The target is a response regulator from Thiorhodovibrio, a protein with a CheY-like receiver domain and a winged-helix DNA-binding domain. The sequence used here may cover just one domain.

Target sequence: MHILIVDDDPLAAELSAAILQAAGYQTLVAEQALDALEQLEANPDLDVVVSDMHMPLMNGIEFFAEVRERGYPCRFILLTGDAPEELQTQQPGLDACLLKDFSLEHSLPRLVAELTASRHEA

Its site comprises helix residues Pro10, Leu11, Ala12, Glu14, Leu15, Ala18, Ile19, Ala22, Phe102, Glu105 and His106, plus loop residues Asp8, Asp9 and Asp101. A 93-residue minibinder faces it with two helices.

Starting binder: NQEEEERIVRWYRRAYEVIEKRLYSAERAIKEGKKDEEVERRLERMESFTARLIAELAELIAQGYNSEEIKILLGKFASLLRRIREALKIVRQ

Co-folded model of the target and the binder:
């Protein structure tokens, strides 16, 4: 199982990847939304996308809409530097929205485990 | 609280490791004579990211997260930033 991390800041992306790798997950990184869409097409075993909100050309919300329009069933987690609860309220189709700070050390692997455990819903 | 401080320490320790690994790779490339625009761009990203992490740590200290571990991390990031800037000086020569 692979997690796709989408962030135009490669150091931030690698930090998110390191957190998930320490929890035992395999990760792929895309530095922009269009590259991420190519990775989703090429890798059908991508079950979870973790995307930054603020990216050039196609932001995290626009990227989420494109992922769903193309019919990808992956879980979608959005990372934001500000107001994740408000963003989640405005975008109820997102699987989750997390604050992009030190709390990710705990919150990100916990949420991924919860979302992938609920796969039995199908 | 103590659990939250442990999470802070773990997060910034991971961030330090990520940056230091990339810096080591860039320093090796420079030593091998690879002083191209791509190496410079990587170093500039490292500089900006490290500076943000220093500012974040300073703010956490101001909020009361001032354990010895956090102060040591701040010092380590300060040293890392100096290394990044030294590498930038070499690349820009």

All structures and binding effects here are computed, not measured, and may be mistaken. Each mutant carries swaps in the binder and is compared with the baseline, the best design so far.

## Mutant 1

Problem: Met46→Asp replaces a helix 2 residue that packs against target Leu11. Would this mutant bind better or worse than the baseline?

Solution: Far worse, by prediction. No reliable binding arrangement emerges, probably because a short, charged side chain is a poor partner for leucine.

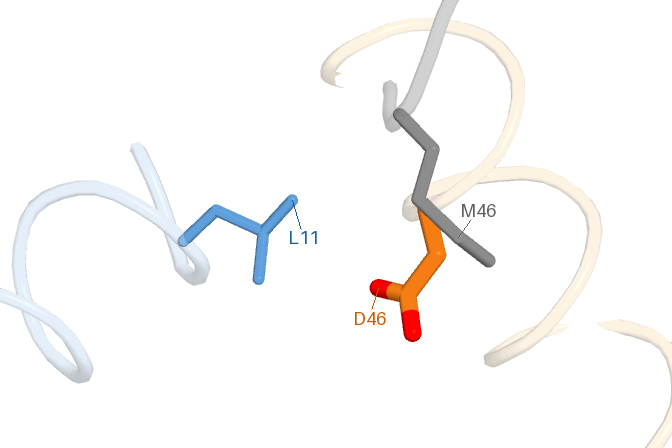
Met46→Asp beside target Leu11, with the old side chain gray, the new one orange and the target's residues blue. Dashes in these pictures mark polar contacts in a single prediction; the text counts only contacts that most of the models share.

## Mutant 2

Problem: Arg7, in helix 1, rests against target His106. Does Arg7→Gln compromise recognition?

Solution: No, predicted recognition improves, and this becomes the baseline. Gln7 lies against target Phe102, while binder Glu4 eases off that ring. A shorter, uncharged side chain may fit this spot better.

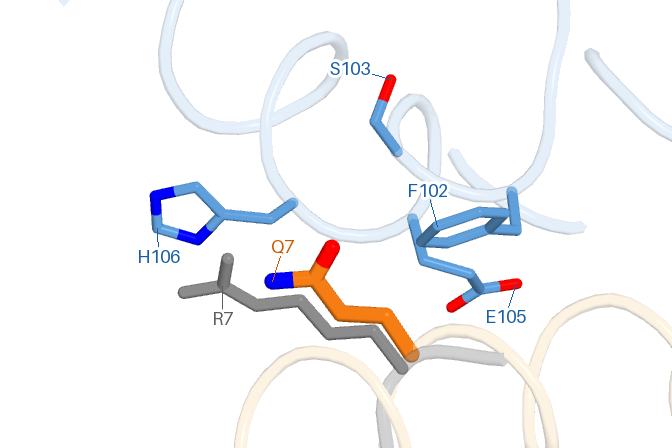
Arg7→Gln with target Phe102, Ser103, Glu105 and His106.

## Mutant 3

Problem: Gln7 touches target Phe102, and Phe49 in helix 2 covers target Leu11. Is Gln7→His + Phe49→Ala harmful or helpful?

Solution: Harmful in the model. His7 meets target Glu105 and His106, while Ala49 only grazes Leu11, and several neighboring contacts shift. Losing the aromatic cover is a plausible cause, but the two swaps cannot be separated.

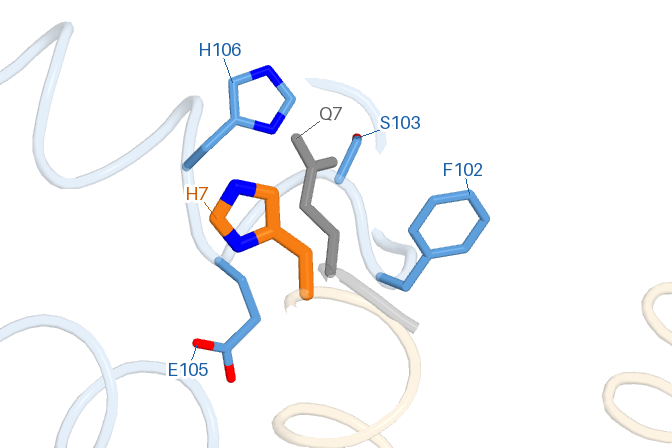
Gln7→His with target Phe102, Glu105 and His106.

## Mutant 4

Problem: Arg14, in helix 1, lies along target Leu15 and Ile19 and forms a salt bridge with target Glu105. Would Arg14→Leu bind better or worse?

Solution: It is predicted to be far worse. Leucine only brushes target Leu15, Ala18 and Ile19, and the bridge is gone. Arginine seems to do two jobs, packing with its stem and pairing charges with its tip.

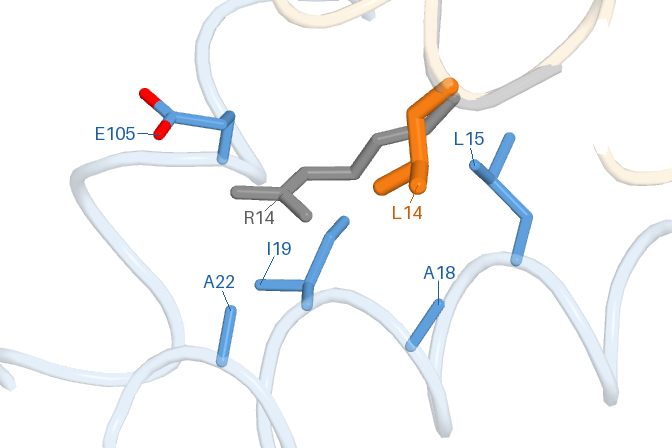
Arg14→Leu with target Leu15, Ala18, Ile19 and Glu105.

## Mutant 5

Problem: Glu4, early in helix 1, now scarcely reaches target Phe102. Does Glu4→Ile compromise recognition?

Solution: No, modelled recognition improves, giving a new baseline. Ile4 and binder Leu60 both settle against Phe102, although binder Gln7 draws back. The ring probably prefers hydrocarbon to a carboxylate.

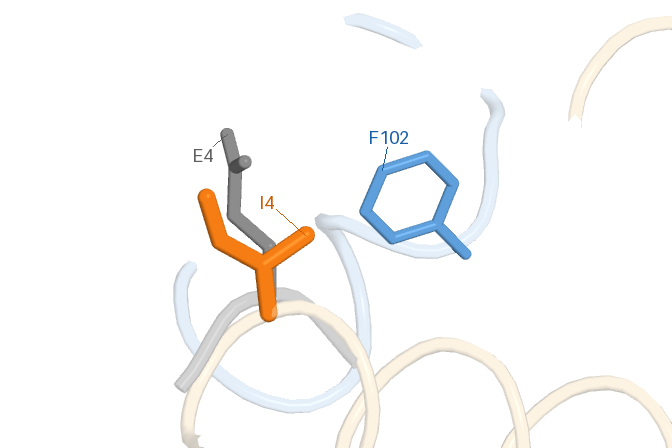
Glu4→Ile beside target Phe102.

## Mutant 6

Problem: Lys21, in helix 1, forms a salt bridge with target Glu14. Is Lys21→Arg harmful or helpful?

Solution: Neither; the computed effect is roughly neutral, so lysine stays. Arginine makes the same bridge, suggesting that either positive side chain serves.

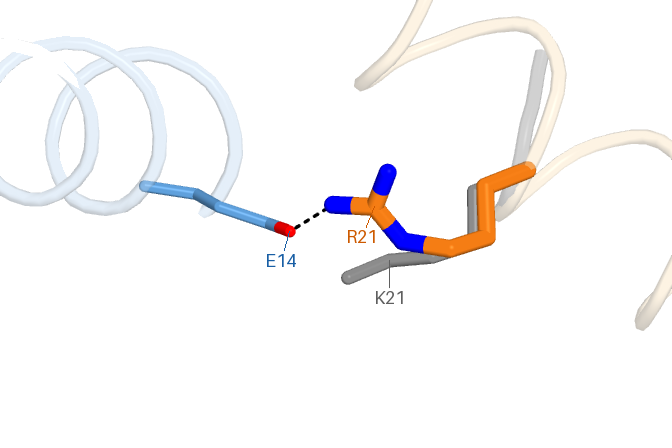
Lys21→Arg beside target Glu14.

## Mutant 7

Problem: Met46 and Phe49 both pack against target Leu11, and Phe49 also meets target Ala12. Would Met46→Gln + Phe49→Arg bind better or worse?

Solution: Far worse, the prediction says. Gln46 finds no lasting contact. Arg49 still touches Leu11 and gains a salt bridge to target Asp9, but leaves Ala12. The bridge apparently cannot repay the lost hydrophobic packing, though neither swap can be blamed alone.

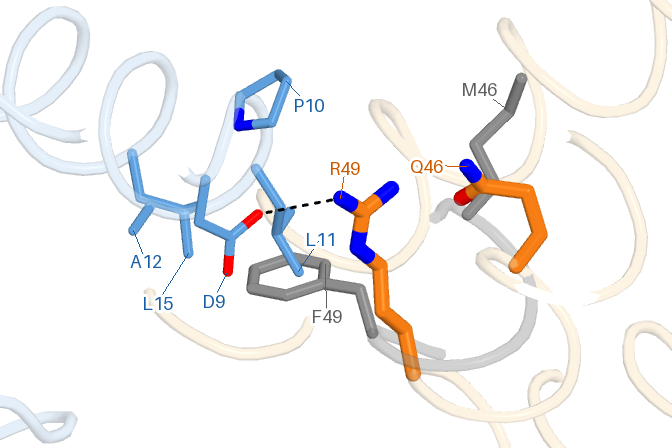
Met46→Gln + Phe49→Arg with target Asp9, Leu11 and Ala12.

## Mutant 8

Problem: Arg10, in helix 1, leans on target Glu105 and forms a salt bridge with it. Does Arg10→Lys compromise recognition?

Solution: No, predicted recognition is about the same, and arginine stays. Lys10 keeps the contact without the bridge, so this particular bridge may add little.

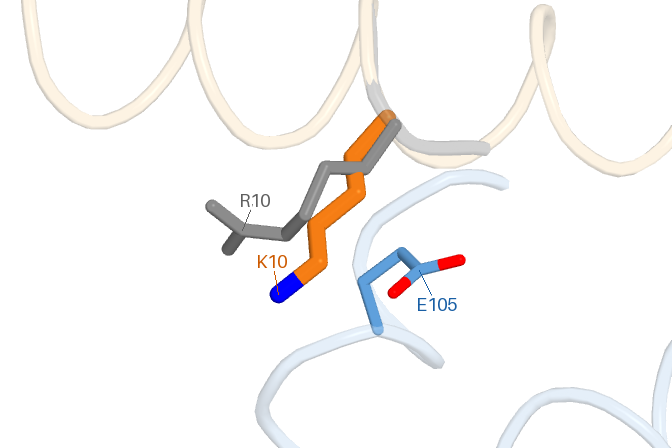
Arg10→Lys beside target Glu105.

## Mutant 9

Problem: Binder Ile19, in helix 1, just brushes target Leu11. Is Ile19→Met harmful or helpful?

Solution: It is predicted to be harmful. Met19 makes fuller contact with Leu11, so the contacts do not explain the loss. Isoleucine's shape may matter for the binder's own packing.

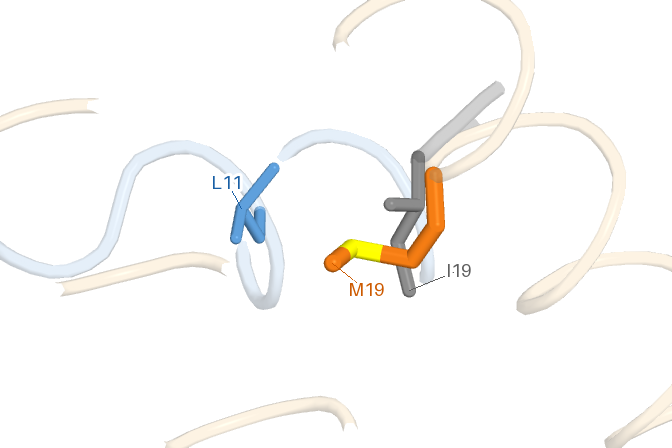
Binder Ile19→Met beside target Leu11.

## Mutant 10

Problem: Arg45, in helix 2, lightly touches target Pro10 and Leu11. Would Arg45→Gln bind better or worse?

Solution: Neither; modelled binding is about the same, and the baseline stands. Gln45 touches the same pair just as lightly, so the position looks peripheral.

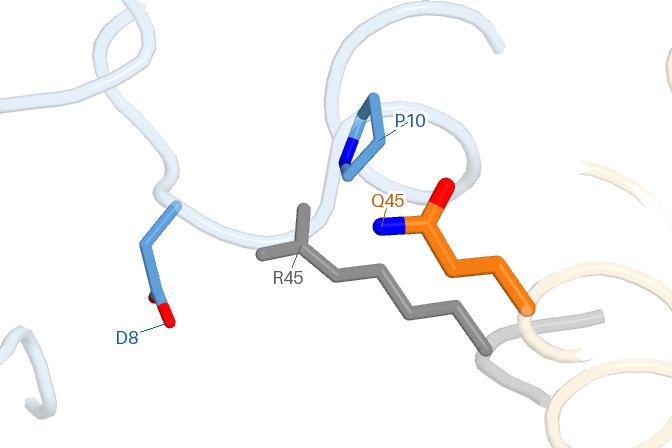
Arg45→Gln with target Asp8 and Pro10.

## Mutant 11

Problem: Met46→Arg replaces the methionine resting on target Leu11. Does it compromise recognition?

Solution: Yes, severely, according to the prediction. Arg46 still reaches Leu11, but binder Phe49 loses target Ala12. Together with the aspartate and glutamine mutants, this suggests that position 46 needs a nonpolar side chain, and that length alone is insufficient.

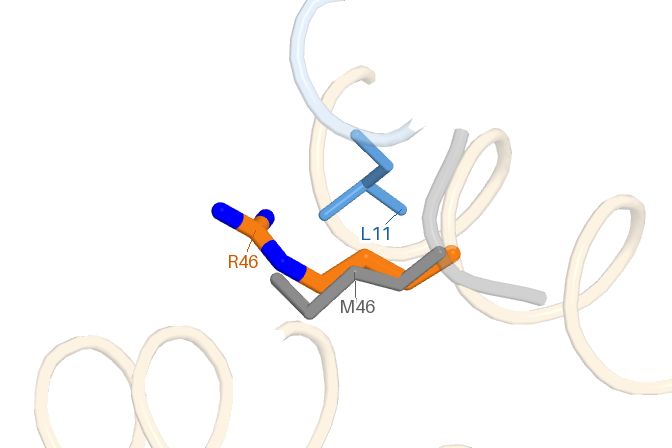
Met46→Arg beside target Leu11.

## Mutant 12

Problem: Ile8, in helix 1, sits against target Phe102. Is Ile8→Leu harmful or helpful?

Solution: Very harmful in the model. Leu8 keeps the contact and binder Gln7 regains the ring, but binder Leu60 loses it and Phe49 leaves target Ala12. Moving the side chain's branch point may disturb how both helices sit.

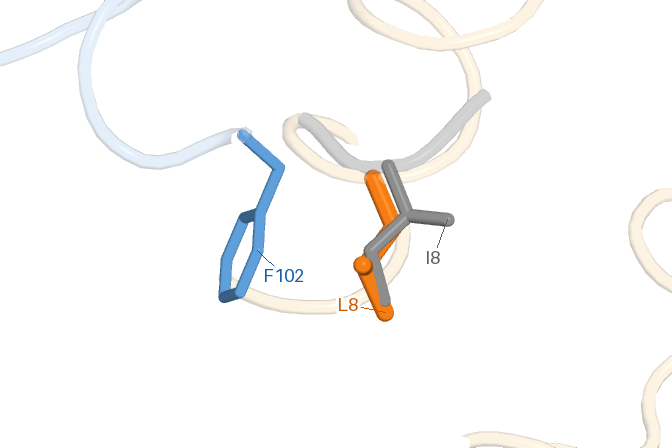
Ile8→Leu beside target Phe102.

## Mutant 13

Problem: Gln7 only skims target Phe102, Ser103, Glu105 and His106. Trp11, also in helix 1, spans target Leu15, Ile19, Asp101, Phe102, Leu104 and Glu105. Would Gln7→Leu + Trp11→Tyr bind better or worse?

Solution: Far better, by prediction, and this becomes the baseline. Leu7 nestles against Phe102, Glu105 and His106. Tyr11 keeps tryptophan's partners except Leu104 and Glu105. Leucine may add nonpolar cover while the smaller ring fits more easily, but their separate contributions are unknown.

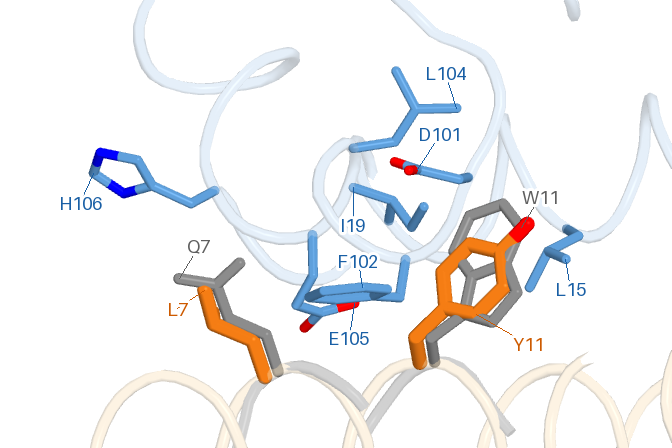
Gln7→Leu + Trp11→Tyr with target Leu15, Ile19, Asp101, Phe102, Glu105 and His106.

## Mutant 14

Problem: Ile4 packs against target Phe102. Does Ile4→Val compromise recognition?

Solution: No, computed recognition is essentially unaffected, and isoleucine stays. Val4 still meets the ring, so a smaller branched hydrophobe appears sufficient.

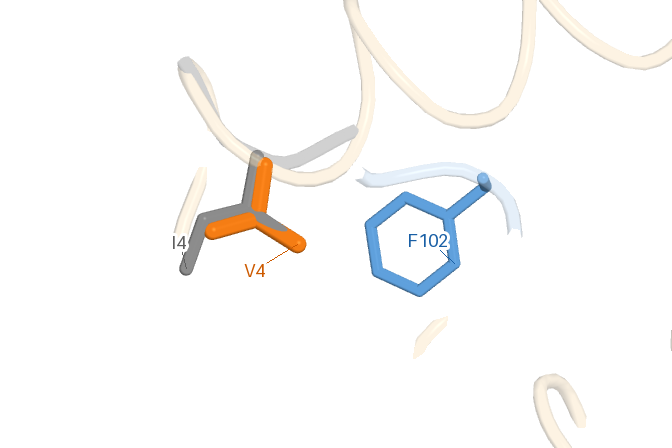
Ile4→Val beside target Phe102.

## Mutant 15

Problem: Ala15, in helix 1, sits against target Leu15. Is Ala15→Val harmful or helpful?

Solution: It is predicted to be very harmful, and the model cannot place the binder reliably. Valine's extra methyl groups probably crowd a spot where the two proteins come close.

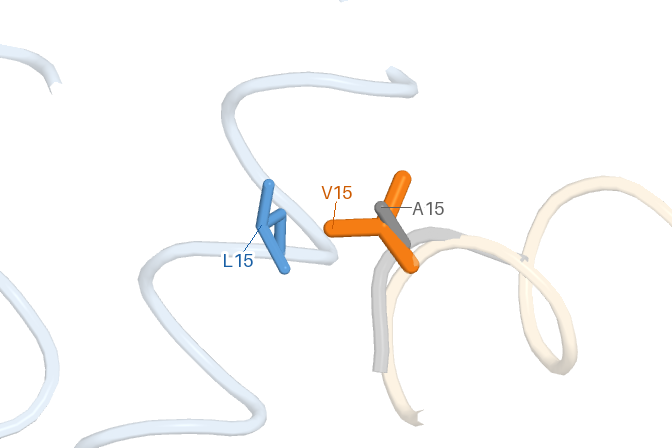
Ala15→Val beside target Leu15, with the mutant laid onto the baseline's pose.

## Mutant 16

Problem: Ile19→Thr changes a binder residue that only grazes target Leu11. Would this mutant bind better or worse?

Solution: Far worse in the prediction, with no dependable placement on the target. So light a contact hardly explains this. Since methionine also does worse, isoleucine's shape and hydrophobicity may both support the binder's fold.

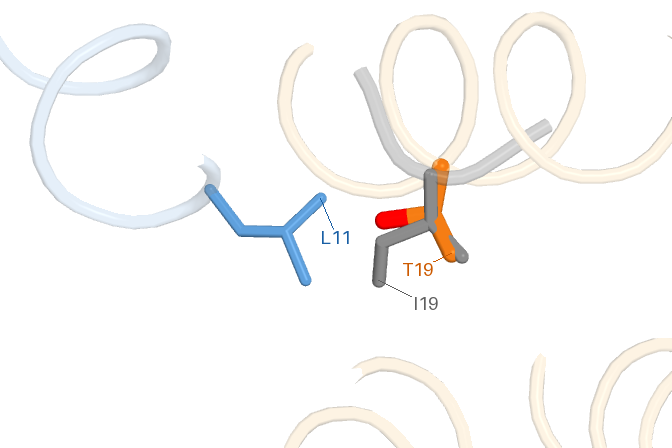
Binder Ile19→Thr beside target Leu11, with the mutant laid onto the baseline's pose.

## The resulting design

The best design overall is mutant 13, which differs from the start by Glu4→Ile + Arg7→Leu + Trp11→Tyr. It is predicted to bind far better than the starting binder, with a confidently modelled interface.

Final binder: NQEIEELIVRYYRRAYEVIEKRLYSAERAIKEGKKDEEVERRLERMESFTARLIAELAELIAQGYNSEEIKILLGKFASLLRRIREALKIVRQ

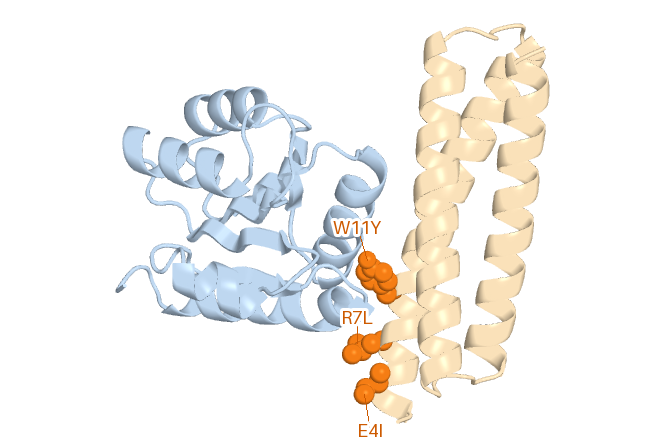
The whole final complex, with the target pale blue, the binder pale orange and the side chains that differ from the start as orange spheres.

## What this target wants

The predictions favor hydrophobic cover in two places. Target Phe102 is surrounded by binder Ile4 (or valine), Leu7, Ile8, Tyr11 and Leu60, with Leu7 and Tyr11 supported only as a pair. Target Leu11 is covered by binder Val18, Met46 and Phe49. Between these patches, target Leu15 suits a small alanine at binder position 15.

They also favor positive partners for the target's glutamates. Binder Arg14 both packs and bridges to Glu105, while lysine or arginine at binder position 21 joins Arg22 in pairing with Glu14. Binder positions 10 and 45 tolerate the polar alternatives tried.

The predictions argue against charge at binder position 46, leucine at 14, extra bulk at 15, and swaps that strip the hydrophobic cover from target Leu11. They favor keeping isoleucine at binder positions 8 and 19, where even other hydrophobic side chains lower the expected binding.